Refining an antibody Fv against a Cro/CI family regulator

The target is a Cro/CI family transcriptional regulator from Oceanospirillales, or possibly one domain of it, and the binder is an antibody Fv. Every structure and binding outcome here is computed rather than measured.

Target sequence: MNTYQKLLKRFDGNKSRVAKALGISQPAVTQWKGVIPRSQADRVDELTGGEISIAEIVRDHRRARQVRDK

Starting Fv: VH: QVQLVQSGAEMKKPGSSVKVSCKASGGSDKTQRSDWVRQAPGQGLEWMGGIFRFFGTTKYAEKFQGRLTITADRATNTAYMELSSLRFEDTAIYYCARAARRGRPTRPLGYWGQGTLVTVSS VL: DIVMTQSPLSLPVTPGEPASISCRSNQSLENDLGNLLLNWYLQRPGQSPQVLIYFASNRFPGVPDRFSGSGSGTDFTLKISRVEAEDVGVYYCMQFLPTPDTFGPGTKVDIK

The prefixes H: and L: mark the antibody's heavy and light chains, each numbered sequentially; target residues have no prefix. The site centres on a helix bearing acidic D42, D45 and E46 and ending in L47 and T48. A loop through G49, G50 and E51 leads to another helix, with hydrophobic I54 and V58.

In the starting model, H:F52, H:F54 and H:F55 together cover I54 and V58, while H:K59 and H:R107 form salt bridges to the acidic helix. CDR-L1 lies against F11, A21, L47 and T48. Each design is made from, and compared with, the best so far, called the parent.

If the Fv is changed by H:F52Y/H:G103T/L:N31Q/L:D32N, it is predicted to bind less strongly. In the parent, H:F52 rests on D42 and I54, L:N31 hydrogen-bonds to the L47 backbone, and L:D32 pairs with K20. Lengthening the amide or removing the charge could disturb CDR-L1, but the variant has no reliable pose to confirm this. The parent stays.

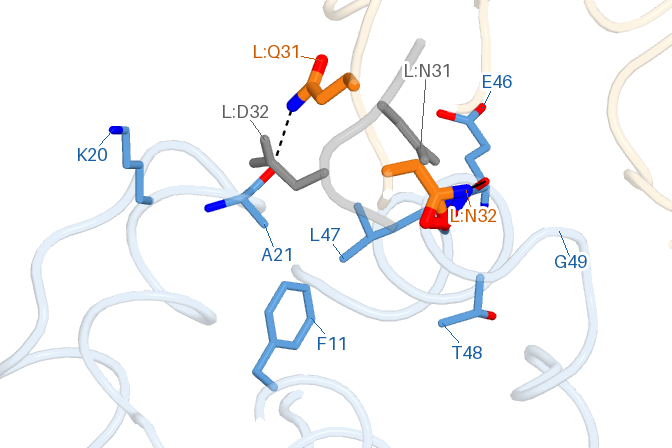
L:D32N and L:N31Q near F11, K20, A21 and L47, with old side chains gray, new ones orange and target residues blue. Throughout, dashed lines are the polar contacts of just the one model drawn; the discussion ignores those that don't recur across predictions.

The H:P105R variant is expected to show weaker binding than the parent, and is set aside. The proline sits against G49, where a long, flexible arginine may fit poorly in this parent, although the variant cannot be placed with confidence.

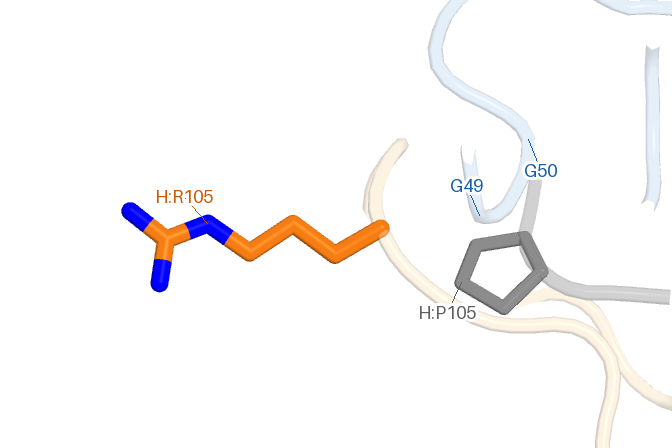
H:P105R laid onto the parent's pose, beside G49 and G50.

When H:F52Y/H:P105R/H:R107I/L:D32P is introduced, the modelled complex is much tighter, and this design becomes the parent. H:Y52 stays on D42 and adds a hydrogen bond to E46, which phenylalanine's side chain cannot make. H:I107 gives up the salt bridge to E46, L:P32 trades F11 and K20 for L47 while keeping A21, and H:R105 only grazes T48 through E51. The pose shifts, bringing H:T31 onto I54, H:R101 to the G50 backbone and H:R104 near K6. No single change can be credited, but two appeared in weaker designs, suggesting that their effects depend on context.

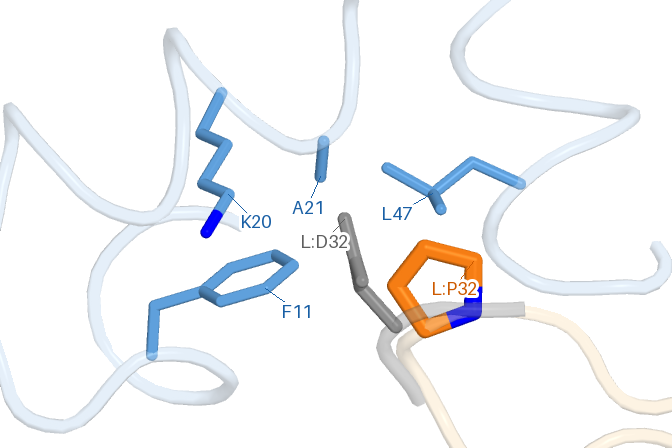
L:D32P among F11, K20, A21 and L47.

If this parent receives H:T31D/H:F54Y/H:R105K/H:T106R, it is predicted to bind less strongly. H:Y54 extends from V58 to I54 and A55, H:K105 meets E51, and H:R106 replaces a hydrogen bond to D45 with a salt bridge. However, H:D31 leaves I54 and A55, the backbone bonds from H:R104 to E51 and from L:N35 to L47 disappear, and L:F55 leaves G49. The losses apparently outweigh the gains, and the changes are dropped.

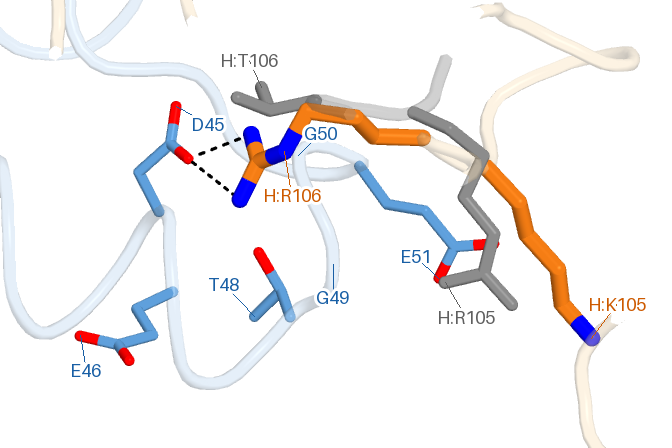
H:T106R and H:R105K near D45, G49 and E51.

The L:N35I variant is expected to show stronger binding than the parent, and replaces it. Asparagine's hydrogen bond to the L47 backbone gives way to isoleucine packing against T48, and L:L33 now reaches R10. A nonpolar group probably suits this spot because it covers surface without the cost of stripping water from an amide.

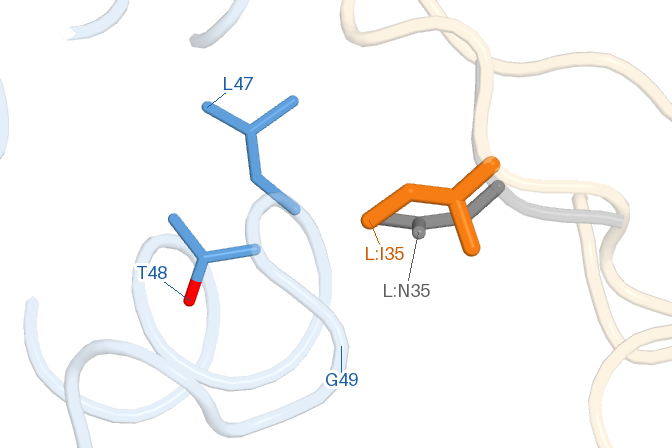
L:N35I beside L47, T48 and G49.

With H:Y52K/H:T106Q/L:P32V/L:F55I, the computed complex is far weaker, so the parent stands. H:K52 forms a salt bridge to D42 but lacks tyrosine's contacts with E46 and I54. H:Q106 loses the D45 hydrogen bond, L:V32 moves from A21 and L47 to F11, and L:I55 leaves G49. The H:T31 packing and a salt bridge from H:R33 to E46 also go. Matching a charge seems poor compensation for so much lost fit.

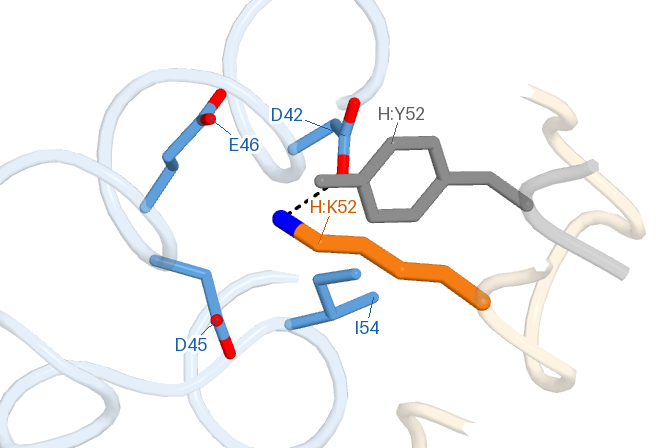
H:Y52K with D42, D45, E46 and I54.

If the parent is changed by H:Y52M/H:R105K/L:P32V/L:L33R, it is predicted to bind far less strongly, and the design is discarded. No dependable pose emerges. Methionine lacks the hydroxyl that H:Y52 offers E46, and arginine would put a positive charge near R10, where L:L33 nestles among F11, L47 and T48. Either could contribute.

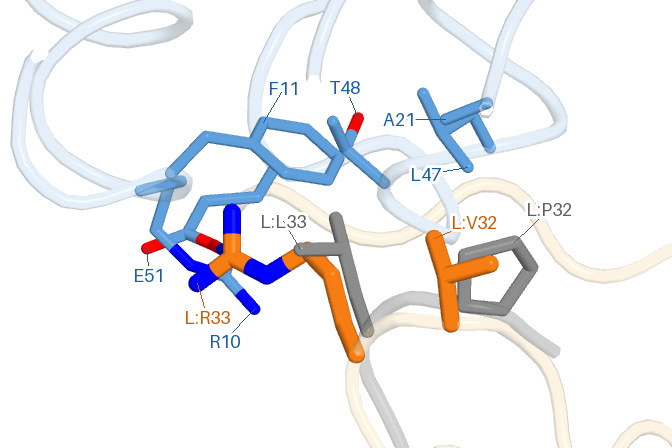
L:L33R and L:P32V laid onto the parent's pose, near R10, F11, A21 and L47.

The H:F54Y/H:T57N/H:R101M/L:L33R variant is expected to show much weaker binding than the parent, and is not kept. Its placement is uncertain. Methionine cannot reproduce the H:R101 side chain's hydrogen bonding, putting the G50 contact at risk. L:L33R again accompanies a large loss, which makes it suspect without isolating it.

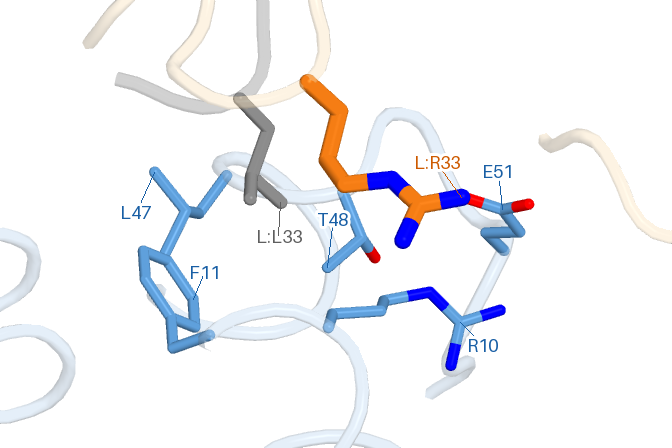
L:L33R among R10, F11, L47 and T48.

When H:R33Y/H:F54V/H:R105Y/L:I35R is introduced, the predicted complex is far weaker, with no trustworthy pose. The changes remove the charge that pairs H:R33 with E46, shrink the side chain touching V58, and put a charge where L:I35 meets T48. Their shares cannot be separated, and the parent remains.

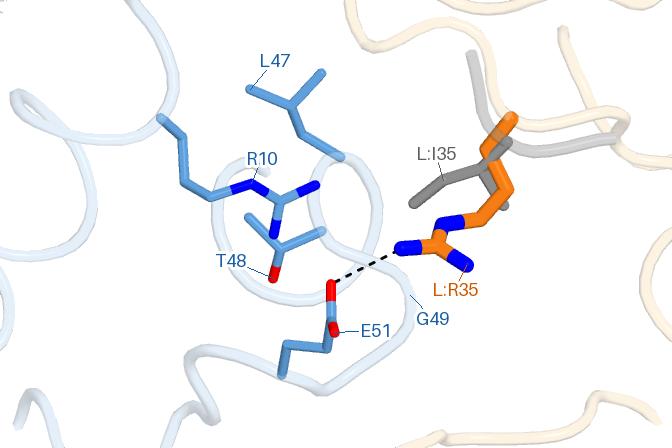
L:I35R near R10, L47, T48 and E51.

If the change is H:R104G alone, the Fv is predicted to bind about as strongly. Arginine hydrogen-bonds to the E51 backbone and pairs with E56, but also lies near positively charged K6. Glycine merely brushes G50 and E51. Relief of repulsion may offset the lost bonds. With no clear gain, arginine stays.

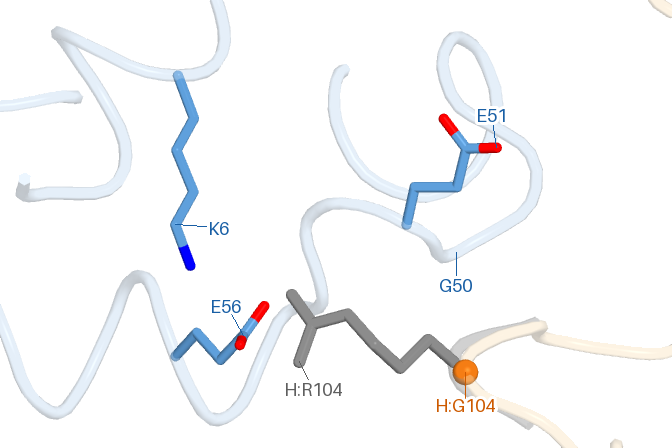
H:R104G with K6, G50, E51 and E56.

The H:F55I/H:R105K variant is expected to bind on par with the parent, which is retained. H:I55 exchanges the ring's contacts with R38 and A41 for D42 while keeping I54, and H:K105 remains marginal. H:R104 gains a salt bridge to E51, but H:T31 loses its packing and H:T106 its bond to D45. An aromatic ring appears dispensable at H:55.

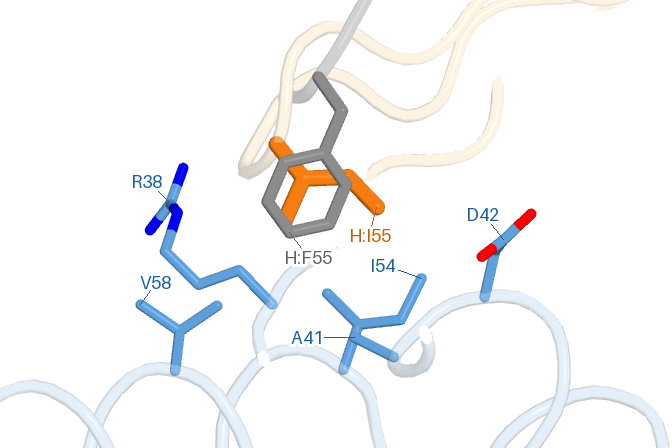
H:F55I beside R38, A41, D42 and I54.

With H:T31S/H:T106S, the modelled complex is weaker, and both threonines stay. Each change removes just a methyl group, yet H:S31 no longer holds I54 and A55, and H:S106 loses the D45 hydrogen bond while keeping its backbone bond to G49. Threonine's branch plausibly supplies packing at one position and orients the hydroxyl at the other.

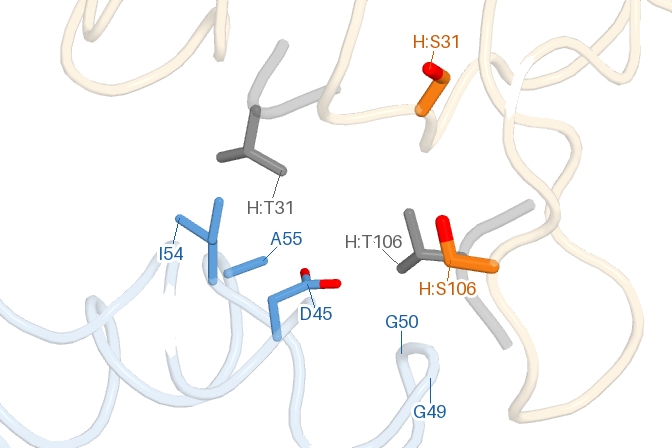
H:T106S and H:T31S with D45, G49, I54 and A55.

If the parent receives L:N31D/L:P32L, it is predicted to bind far less strongly, and the pair is rejected. The pose is unresolved, so explanations are tentative. Aspartate cannot donate asparagine's hydrogen bond to the L47 backbone, and replacing the proline that touches A21 and L47 may loosen the loop.

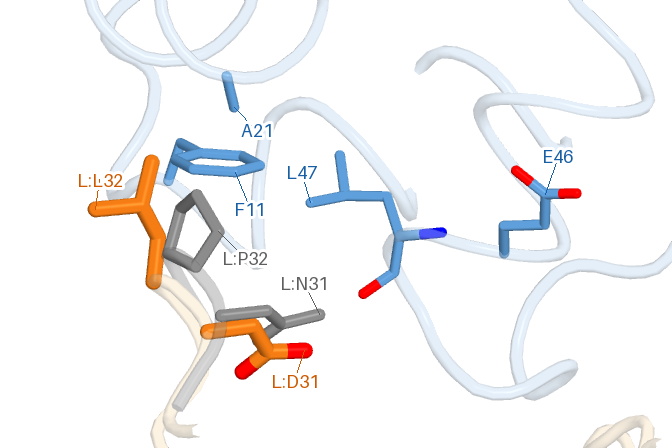
L:P32L and L:N31D laid onto the parent's pose, near F11, A21, E46 and L47.

The H:T31F/H:R101E/H:R105Y/L:P32E variant is expected to show much weaker binding than the parent, and is dropped. It has no convincing pose. Removing two arginines and adding two glutamates may clash with the acidic site, while phenylalanine may crowd the place where H:T31 meets I54 and A55.

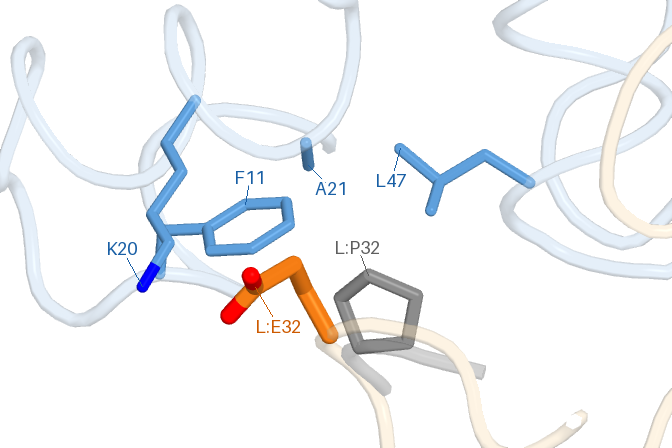
L:P32E among F11, K20, A21 and L47.

When H:F55L/L:L37F is introduced, the computed complex is tighter, and both changes are kept. H:L55 leaves R38 and A41 to lie on D42 and I54, and L:F37 reaches E46, whereas leucine made no lasting contact. H:R105 settles against G49, although L:P32 loses A21 and L47. Since isoleucine at H:55 made the same contacts without an overall gain, the new ring may be the larger contributor, but neither change is tested alone.

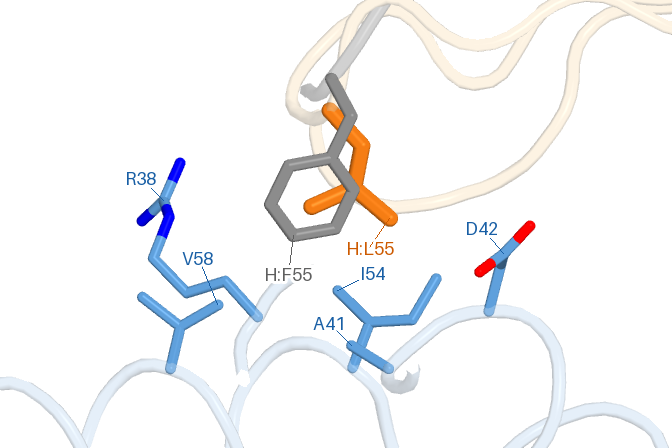
H:F55L beside R38, A41, D42 and I54.

This design is the best overall and is predicted to bind far more strongly than the starting Fv, with a confidently modelled interface. It carries H:F52Y/H:F55L/H:P105R/H:R107I and L:D32P/L:N35I/L:L37F.

Final Fv: VH: QVQLVQSGAEMKKPGSSVKVSCKASGGSDKTQRSDWVRQAPGQGLEWMGGIYRFLGTTKYAEKFQGRLTITADRATNTAYMELSSLRFEDTAIYYCARAARRGRRTIPLGYWGQGTLVTVSS VL: DIVMTQSPLSLPVTPGEPASISCRSNQSLENPLGILFLNWYLQRPGQSPQVLIYFASNRFPGVPDRFSGSGSGTDFTLKISRVEAEDVGVYYCMQFLPTPDTFGPGTKVDIK

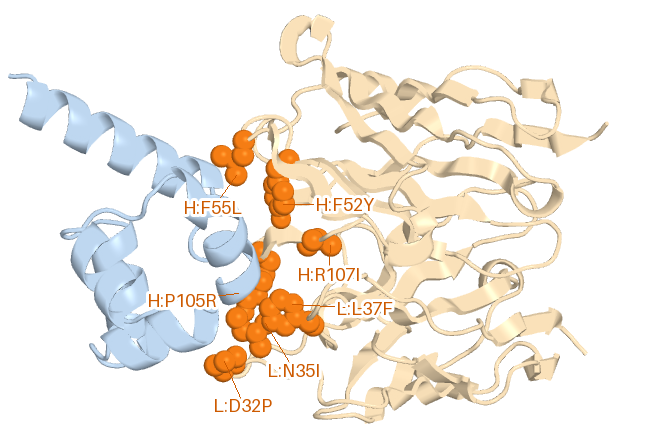
The final complex, with the target pale blue, the binder pale orange and side chains that differ from the start as orange spheres.

Against this target, the predictions favor polar partners for the acidic helix with nonpolar packing on either side. E46 takes salt bridges from H:R33 and H:K59, a hydrogen bond from H:Y52 and packing from L:F37, while H:T106 bonds to D45. The I54, A55 and V58 patch suits threonine at H:31, phenylalanine at H:54 and a hydrophobic side chain, not necessarily aromatic, at H:55. Around L47 and T48, the models prefer nonpolar residues at L:33 and L:35, with isoleucine at L:35 the only gain isolated by a single change. Exposed backbone at L47, G49 and G50 finds hydrogen-bond partners in L:N31, H:T106 and H:R101, whereas H:R104 appears replaceable.

The predictions disfavor trimming both threonines to serine. On the less certain evidence of other combined changes, they also argue against arginine at L:33 or L:35, acids at H:31, H:101 or L:31, and replacing H:Y52 with lysine or methionine. Added salt bridges bring no predicted gain here when packing and hydrogen bonds are lost alongside them.